The target was 50S ribosomal protein L29 from Hyphomicrobiales.

Target sequence: MSTSRRQMDRILDKSEMELVDQTRHPALGEIAGKDLAKLIKLLRERRDRARDIAKSQRRNVRGKGTGTAKEGAERGNKEKMSVLSQALQRANKEAARRVNAEA

Starting nanobody, numbered sequentially rather than by an antibody scheme: QVQLQESGGGLVQPGGSLRLSCAASGLTDSIDRMGWFRQAPGKEREFVAMIRIISRKTDYADSVKGRFTISRDNGKNTVYLQMDSLKPEDTAVYYCAAISYYTDDYRDPGAVASWGQGTQVTVSS

Modelled complex:
Amino acid sequence: MSTSRRQMDRILDKSEMELVDQTRHPALGEIAGKDLAKLIKLLRERRDRARDIAKSQRRNVRGKGTGTAKEGAERGNKEKMSVLSQALQRANKEAARRVNAEA
Amino acid sequence: QVQLQESGGGLVQPGGSLRLSCAASGLTDSIDRMGWFRQAPGKEREFVAMIRIISRKTDYADSVKGRFTISRDNGKNTVYLQMDSLKPEDTAVYYCAAISYYTDDYRDPGAVASWGQGTQVTVSS
């Protein structure tokens, strides 16, 4: 088990929480193949968004003198990236499992 | 691109029931919710119901809670609106809506990415 539900509520917005919840069993095993592919695409998009925001926040910290003012915001987006990457890994693993089982 | 085709509208007596269907095709990767809005003559288009495509969690306007049920078959791009205990004030054109994950404000018609053509529901004695 990775991040707790309380931690995820703090880190994720509602739409992101819904996506992450679907990457845990038993829900994950029940998702139809087309919906699993869509889940993976949505998770990747949200992870990439969090990465791009964190990258922008890091540039602002370095370019704005002291470099300490936005540490909390950057950390929050890095935590979001991590949670979404783990969820994406679970979903990709399930997709690979299905391809192997059908072979 | 995205095509939404509603069906199931008609004339029904007060207290009656109808089931609307929305067949969706060409949904883009950004669409994560489907919904229903309605527009009565002379009024603004208003939110009725929403369903999240993957989790199938729902939300309803207060005026229809307990009477209307939105649903989706797992893995299918068809969304349904079961309308029970219909009232004259439910008379409207009902529109299927596709909603992008880019917006959190799915109750606002301005947040809708794509609309169907609409189906008329008339509740009259």

All structures and outcomes here came from computational prediction, and none was measured experimentally.

## Round 1: CDR2 and CDR3

Ile53Phe + Asp104Met strengthened predicted binding and became the incumbent. In CDR2, Phe53 rested against target Lys38, as isoleucine had. In CDR3, Asp104 had sat near the target's equally negative Asp13, whereas neutral methionine just brushed target Ser15. Binder Arg52 and Arg56 gained salt bridges to target Glu18 and Glu30, though two backbone hydrogen bonds disappeared. Relieving repulsion plausibly helped, but neither swap was tested alone.

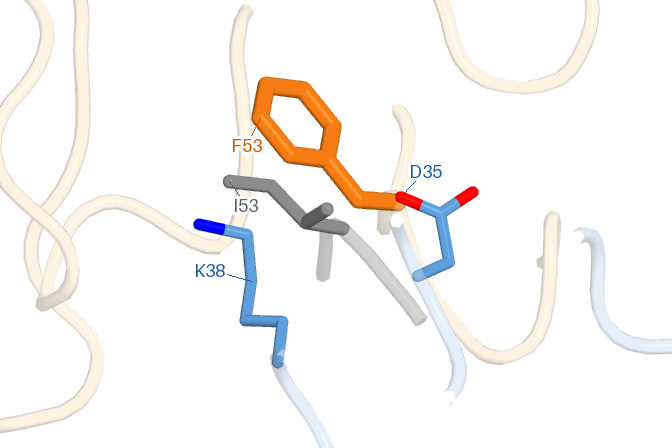
Ile53Phe beside target Asp35 and Lys38, with the old side chain gray, the new one orange and target residues blue. Dashes in these pictures mark polar contacts in a single prediction; the discussion ignores those that don't recur across predictions.

## Round 2: Positions 29 and 54

Asp29Tyr + Ile54Trp was far inferior by the score, and the model could not place the nanobody reliably. CDR1's Asp29 had formed a salt bridge with target Lys41, while Ile54 had nestled among target Gln22, Ile31, Lys38 and Leu39. Lost charge pairing, crowding by tryptophan or both could have been responsible.

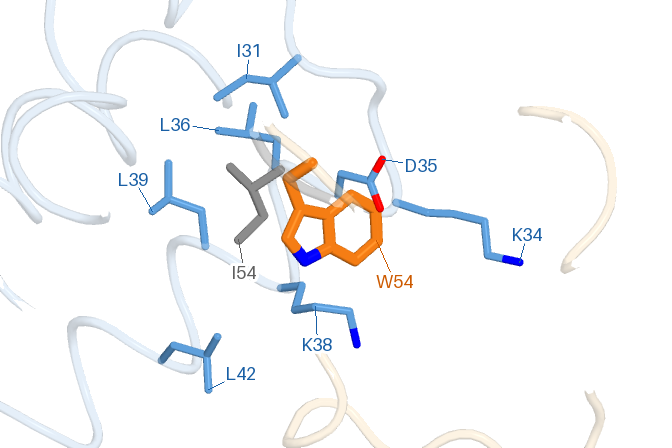
Ile54Trp overlaid on the incumbent's pose, near target Ile31, Lys38 and Leu39.

## Round 3: Position 30

With Ser30His, predicted binding grew stronger, and the swap was kept. Serine had made no lasting contact from this CDR1 position. Histidine lay against target Glu45 and hydrogen-bonded to it, suggesting that a longer hydrogen-bond donor could reach an acid that serine could not.

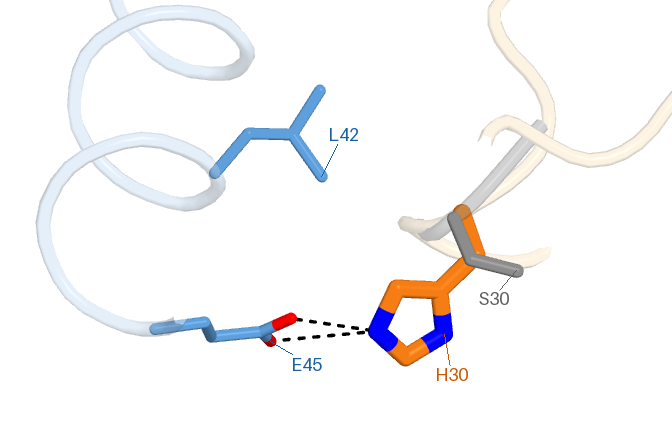
Ser30His with target Leu42 and Glu45.

## Round 4: Positions 52 and 102

Arg52Glu + Tyr102Arg made predicted binding much weaker. Arg52 had paired with target Glu18, and CDR3's Tyr102 had hydrogen-bonded to target Glu45. Turning the first pair into two acids may have hurt, but no dependable pose emerged to show either swap's effect.

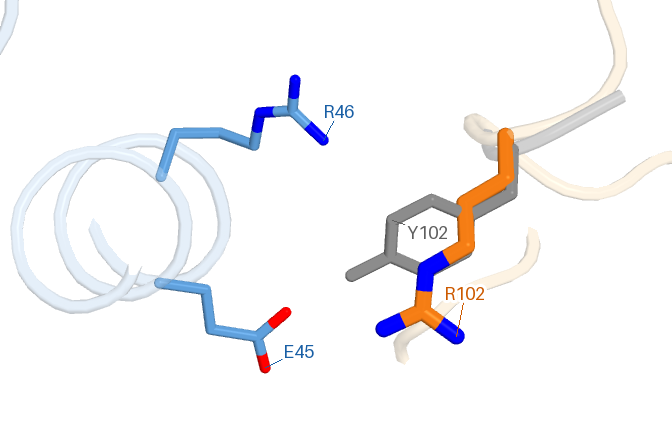
Tyr102Arg superimposed on the incumbent's pose, beside target Glu45 and Arg46.

## Round 5: Position 102

Tyr102Arg alone was far inferior by the score. Despite its opposite charge, arginine only grazed target Glu45. The binder's neighbouring Tyr101 picked up a hydrogen bond to that glutamate but lost its packing against target Ser15 and Leu19. The cost may therefore have come from disturbing Tyr101 in this version of the loop.

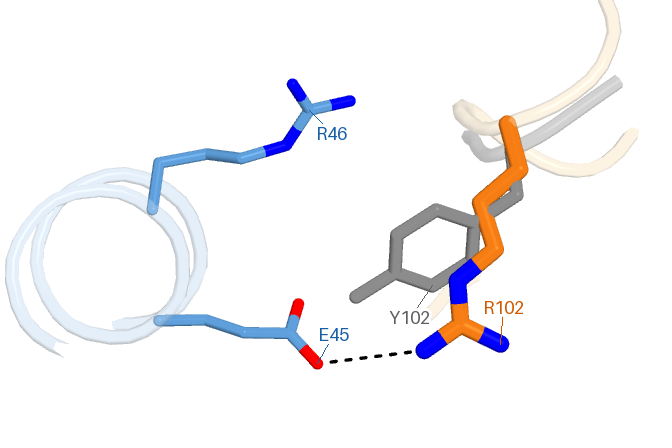
Tyr102Arg near target Glu45 and Arg46.

## Round 6: Positions 32 and 111

Predicted binding fell sharply with Asp32Asn + Ala111Lys, and the complex had no trustworthy arrangement. CDR1's Asp32 had only skimmed target Lys38, and CDR3's Ala111 had no regular partner. Removing an acid near that lysine might have mattered, though such sparse contacts did not explain the drop.

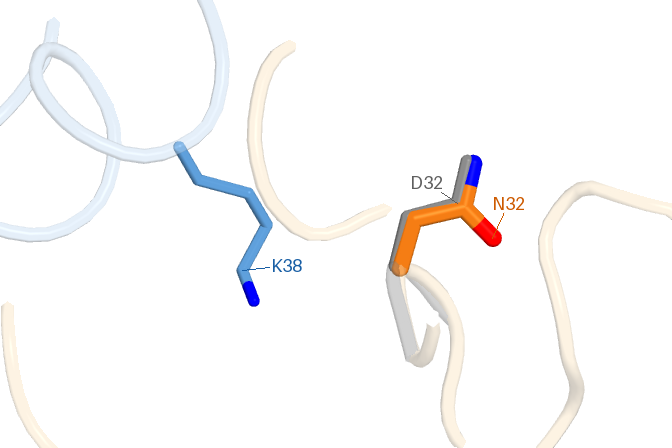
Asp32Asn laid onto the incumbent's pose, next to target Lys38.

## Round 7: Position 53

Phe53Trp proved far inferior by the score. Phenylalanine had been making only light contact with target Asp35 and Lys38, and tryptophan left the binding geometry uncertain. A spot that accepted isoleucine and phenylalanine perhaps lacked room for a double ring.

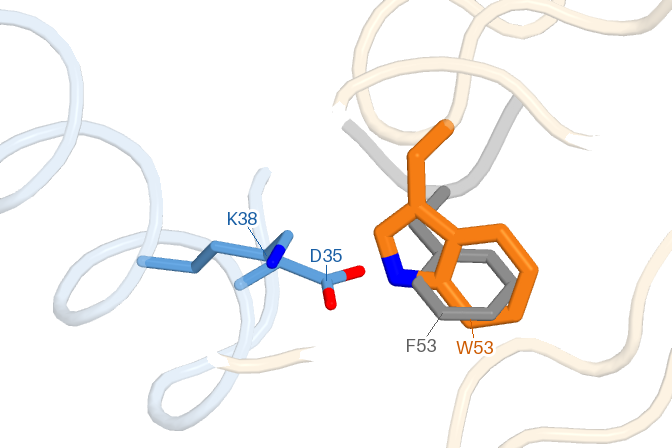
Phe53Trp beside target Asp35 and Lys38.

## Round 8: Position 101

Tyr101Leu greatly weakened predicted binding. From CDR3, tyrosine had packed against target Ser15, Leu19, Leu42 and Arg46, bridging two helical stretches. Leucine gave no reliable pose. It is hydrophobic too, but probably could not reproduce the flat ring's fit and reach.

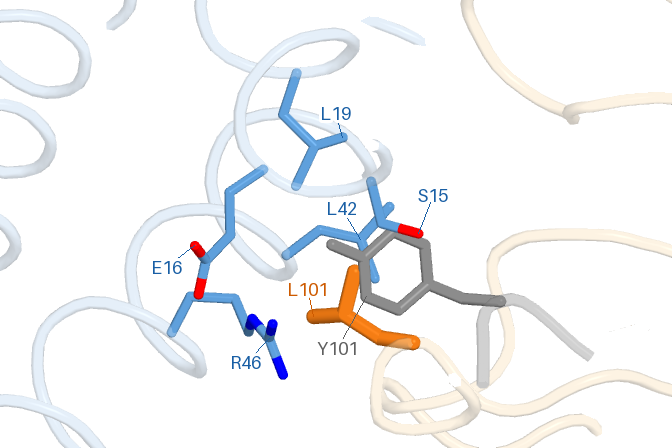
Tyr101Leu among target Ser15, Leu19, Leu42 and Arg46.

## Round 9: Positions 102 and 113

By the score, Tyr102Arg + Ala113Asp was far inferior to the incumbent. Tyrosine's hydrogen bond to target Glu45 was gone, and the new arginine sat near the target's positive Arg46. Binder Tyr101 again lost its packing on target Ser15. CDR3 position 113 had no steady contact before or after, so the trouble likely lay at 102.

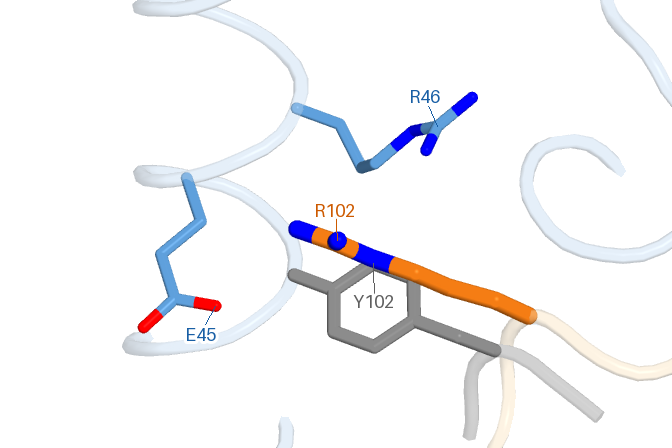
Tyr102Arg alongside target Glu45 and Arg46.

## Round 10: Position 101

Under Tyr101Trp, predicted binding was much weaker. The model found no convincing pose to replace tyrosine's fit against target Ser15, Leu19, Leu42 and Arg46. Together with the leucine result, this suggested that the site selected for shape, beyond hydrophobicity or aromatic character.

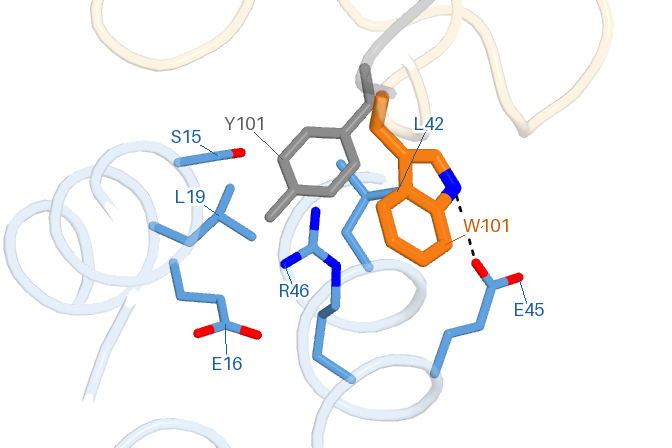
Tyr101Trp surrounded by target Ser15, Leu19, Leu42 and Arg46.

## Round 11: Positions 32 and 102

Asp32Asn + Tyr102Arg came out far inferior by the score, with an uncertain pose. It altered both a light touch on target Lys38 and the hydrogen bond to target Glu45. Since Tyr102Arg had already been costly alone, this said little about Asn32.

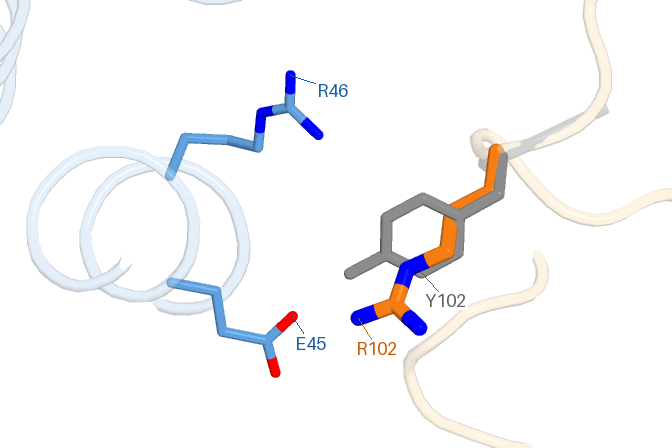
Tyr102Arg overlaid on the incumbent's pose, with target Glu45 and Arg46.

## Round 12: Positions 52 and 102

Arg52Gly + Tyr102Gly was superior by the score and took over as the incumbent. It gave up both the salt bridge to target Glu18 and the hydrogen bond to target Glu45. Gly52 had no stable contact, Gly102 merely brushed target Ser15 and Arg46, and binder Ser55 came away from target Gln22.

Binder Tyr101, however, gained hydrogen bonds to the backbone of target Ser15 and Glu16. The small, flexible glycines may have let it settle differently, though their separate contributions were unknown.

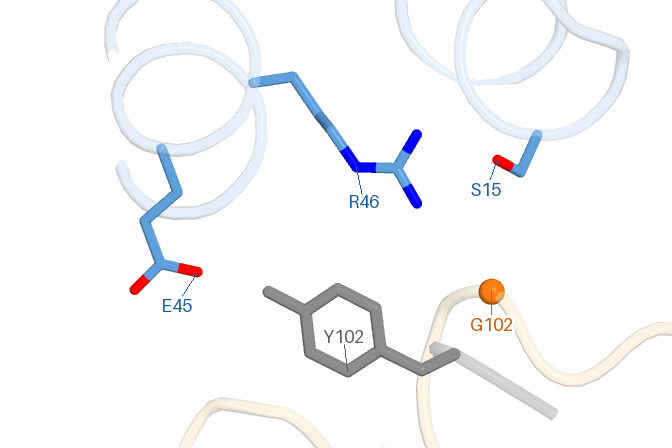
Tyr102Gly with target Ser15, Glu45 and Arg46.

## Round 13: Three CDR3 positions

Ser100Asp + Gly102Arg + Ala111Lys gave stronger predicted binding, and all three were carried forward. Positions 100 and 111 still had no steady target contact, and Arg102 skimmed target Ser15 and Arg46 as glycine had. Binder Met104 gained packing on target Ser15 and Glu18, while Tyr101 lost hydrogen bonding to Ser15 and Asp29 lost its backbone bond to target Lys38.

The benefit seemed indirect, perhaps a reshaped loop. Arginine at 102, costly earlier, was tolerated among these different neighbours.

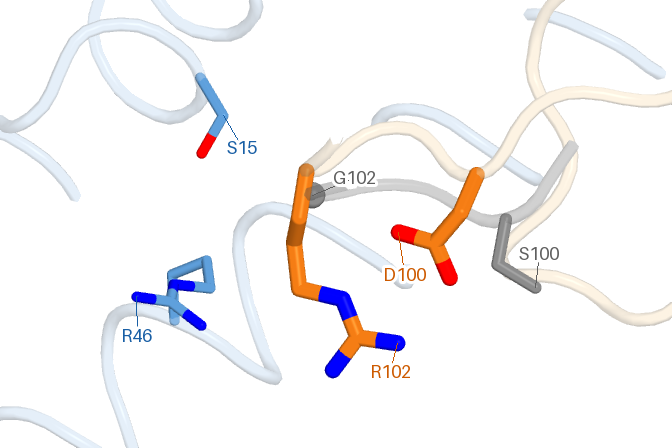
Gly102Arg and Ser100Asp, with target Ser15 and Arg46.

## Round 14: Positions 52 and 113

Gly52Glu + Ala113Asp weakened predicted binding. Where glycine had made no contact, glutamate brought a negative charge close to target Glu18, and binder Met104 lost its packing on that residue. Position 113 remained without a partner, making the new acid at 52 the likelier cause.

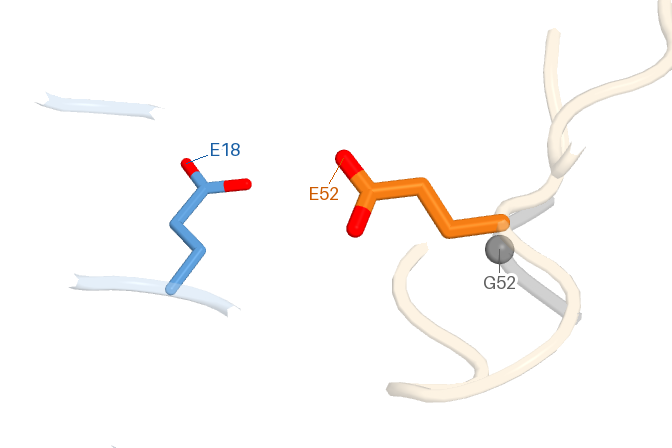
Gly52Glu near target Glu18.

## Round 15: Position 52

On its own, Gly52Glu was far inferior by the score. This time glutamate, like glycine, made no steady target contact, so direct repulsion could not be the whole explanation. Binder Arg56 lost its salt bridge to target Glu30, Met104 left target Glu18, and Ile54 traded target Lys38 for Ile31. Although Asp29 regained its backbone bond, the acid appeared to unsettle the wider interface. The contacts did not reveal why the loss was milder alongside Asp113.

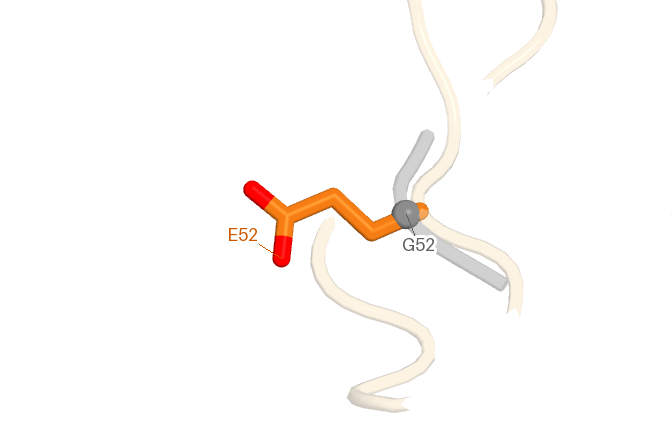
Gly52Glu, with no target residue close enough to draw.

## Round 16: Positions 30 and 104

His30Ser + Met104Asp, restoring two starting residues, left predicted binding weaker. Serine lost histidine's hydrogen bond and packing with target Glu45, and only grazed target Leu42. Methionine had lain along target Lys14, Ser15 and Glu18, whereas the shorter aspartate reached just Lys14. Both losses probably contributed.

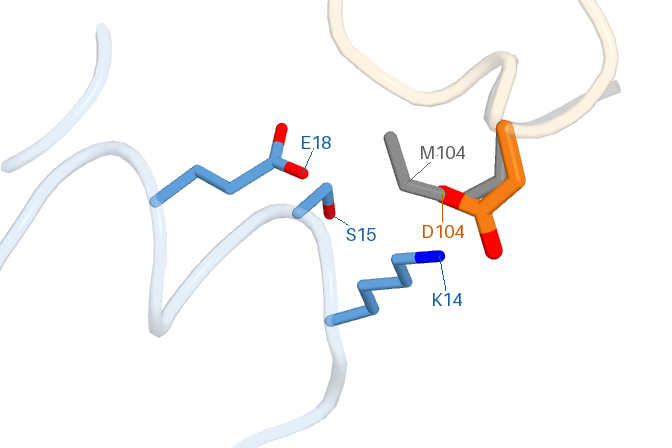
Met104Asp beside target Lys14, Ser15 and Glu18.

## The resulting nanobody

The best design was the one from round 13, far superior to the start by the score and with a confidently predicted interface. It carried Ser30His + Arg52Gly + Ile53Phe + Ser100Asp + Tyr102Arg + Asp104Met + Ala111Lys.

Final sequence: QVQLQESGGGLVQPGGSLRLSCAASGLTDHIDRMGWFRQAPGKEREFVAMIGFISRKTDYADSVKGRFTISRDNGKNTVYLQMDSLKPEDTAVYYCAAIDYRTMDYRDPGKVASWGQGTQVTVSS

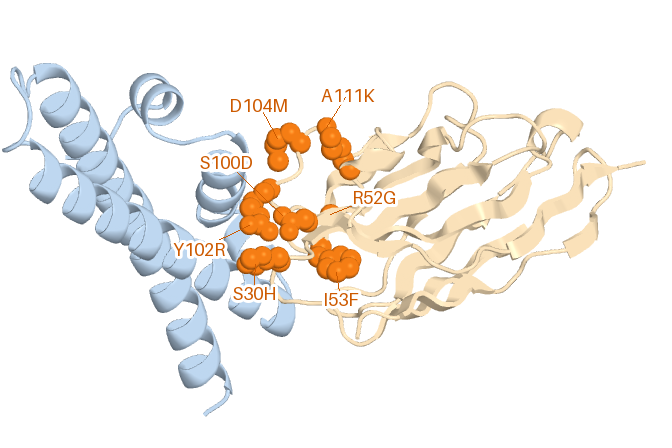
The whole final complex, with the target pale blue, the binder pale orange and side chains that differ from the start as orange spheres.

## What the target wants

The predictions favored close-fitting side chains against this mostly helical surface: tyrosine at binder position 101 on target Leu19, Leu42 and Arg46, isoleucine at 54 on target Gln22, Lys38 and Leu39, and a long, neutral methionine at 104 along target Lys14, Ser15 and Glu18.

Around that packing, they favored matched polar partners. Binder His30 hydrogen-bonded to target Glu45, and binder Ile31 made a backbone hydrogen bond with target Lys38. Binder Asp29, Arg56 and framework Arg72 formed salt bridges with target Lys41, Glu30 and Asp35, respectively.

They disfavored leucine or tryptophan at 101, tryptophan at 53 and glutamate at 52, where glycine sufficed. Tyr29, Trp54, Asn32 and a return to Asp104 appeared only in losing combinations, so those warnings were less certain. Arginine at 102 was favored only in the company of Gly52, Asp100 and Lys111, so that position is best judged together with its surrounding loops.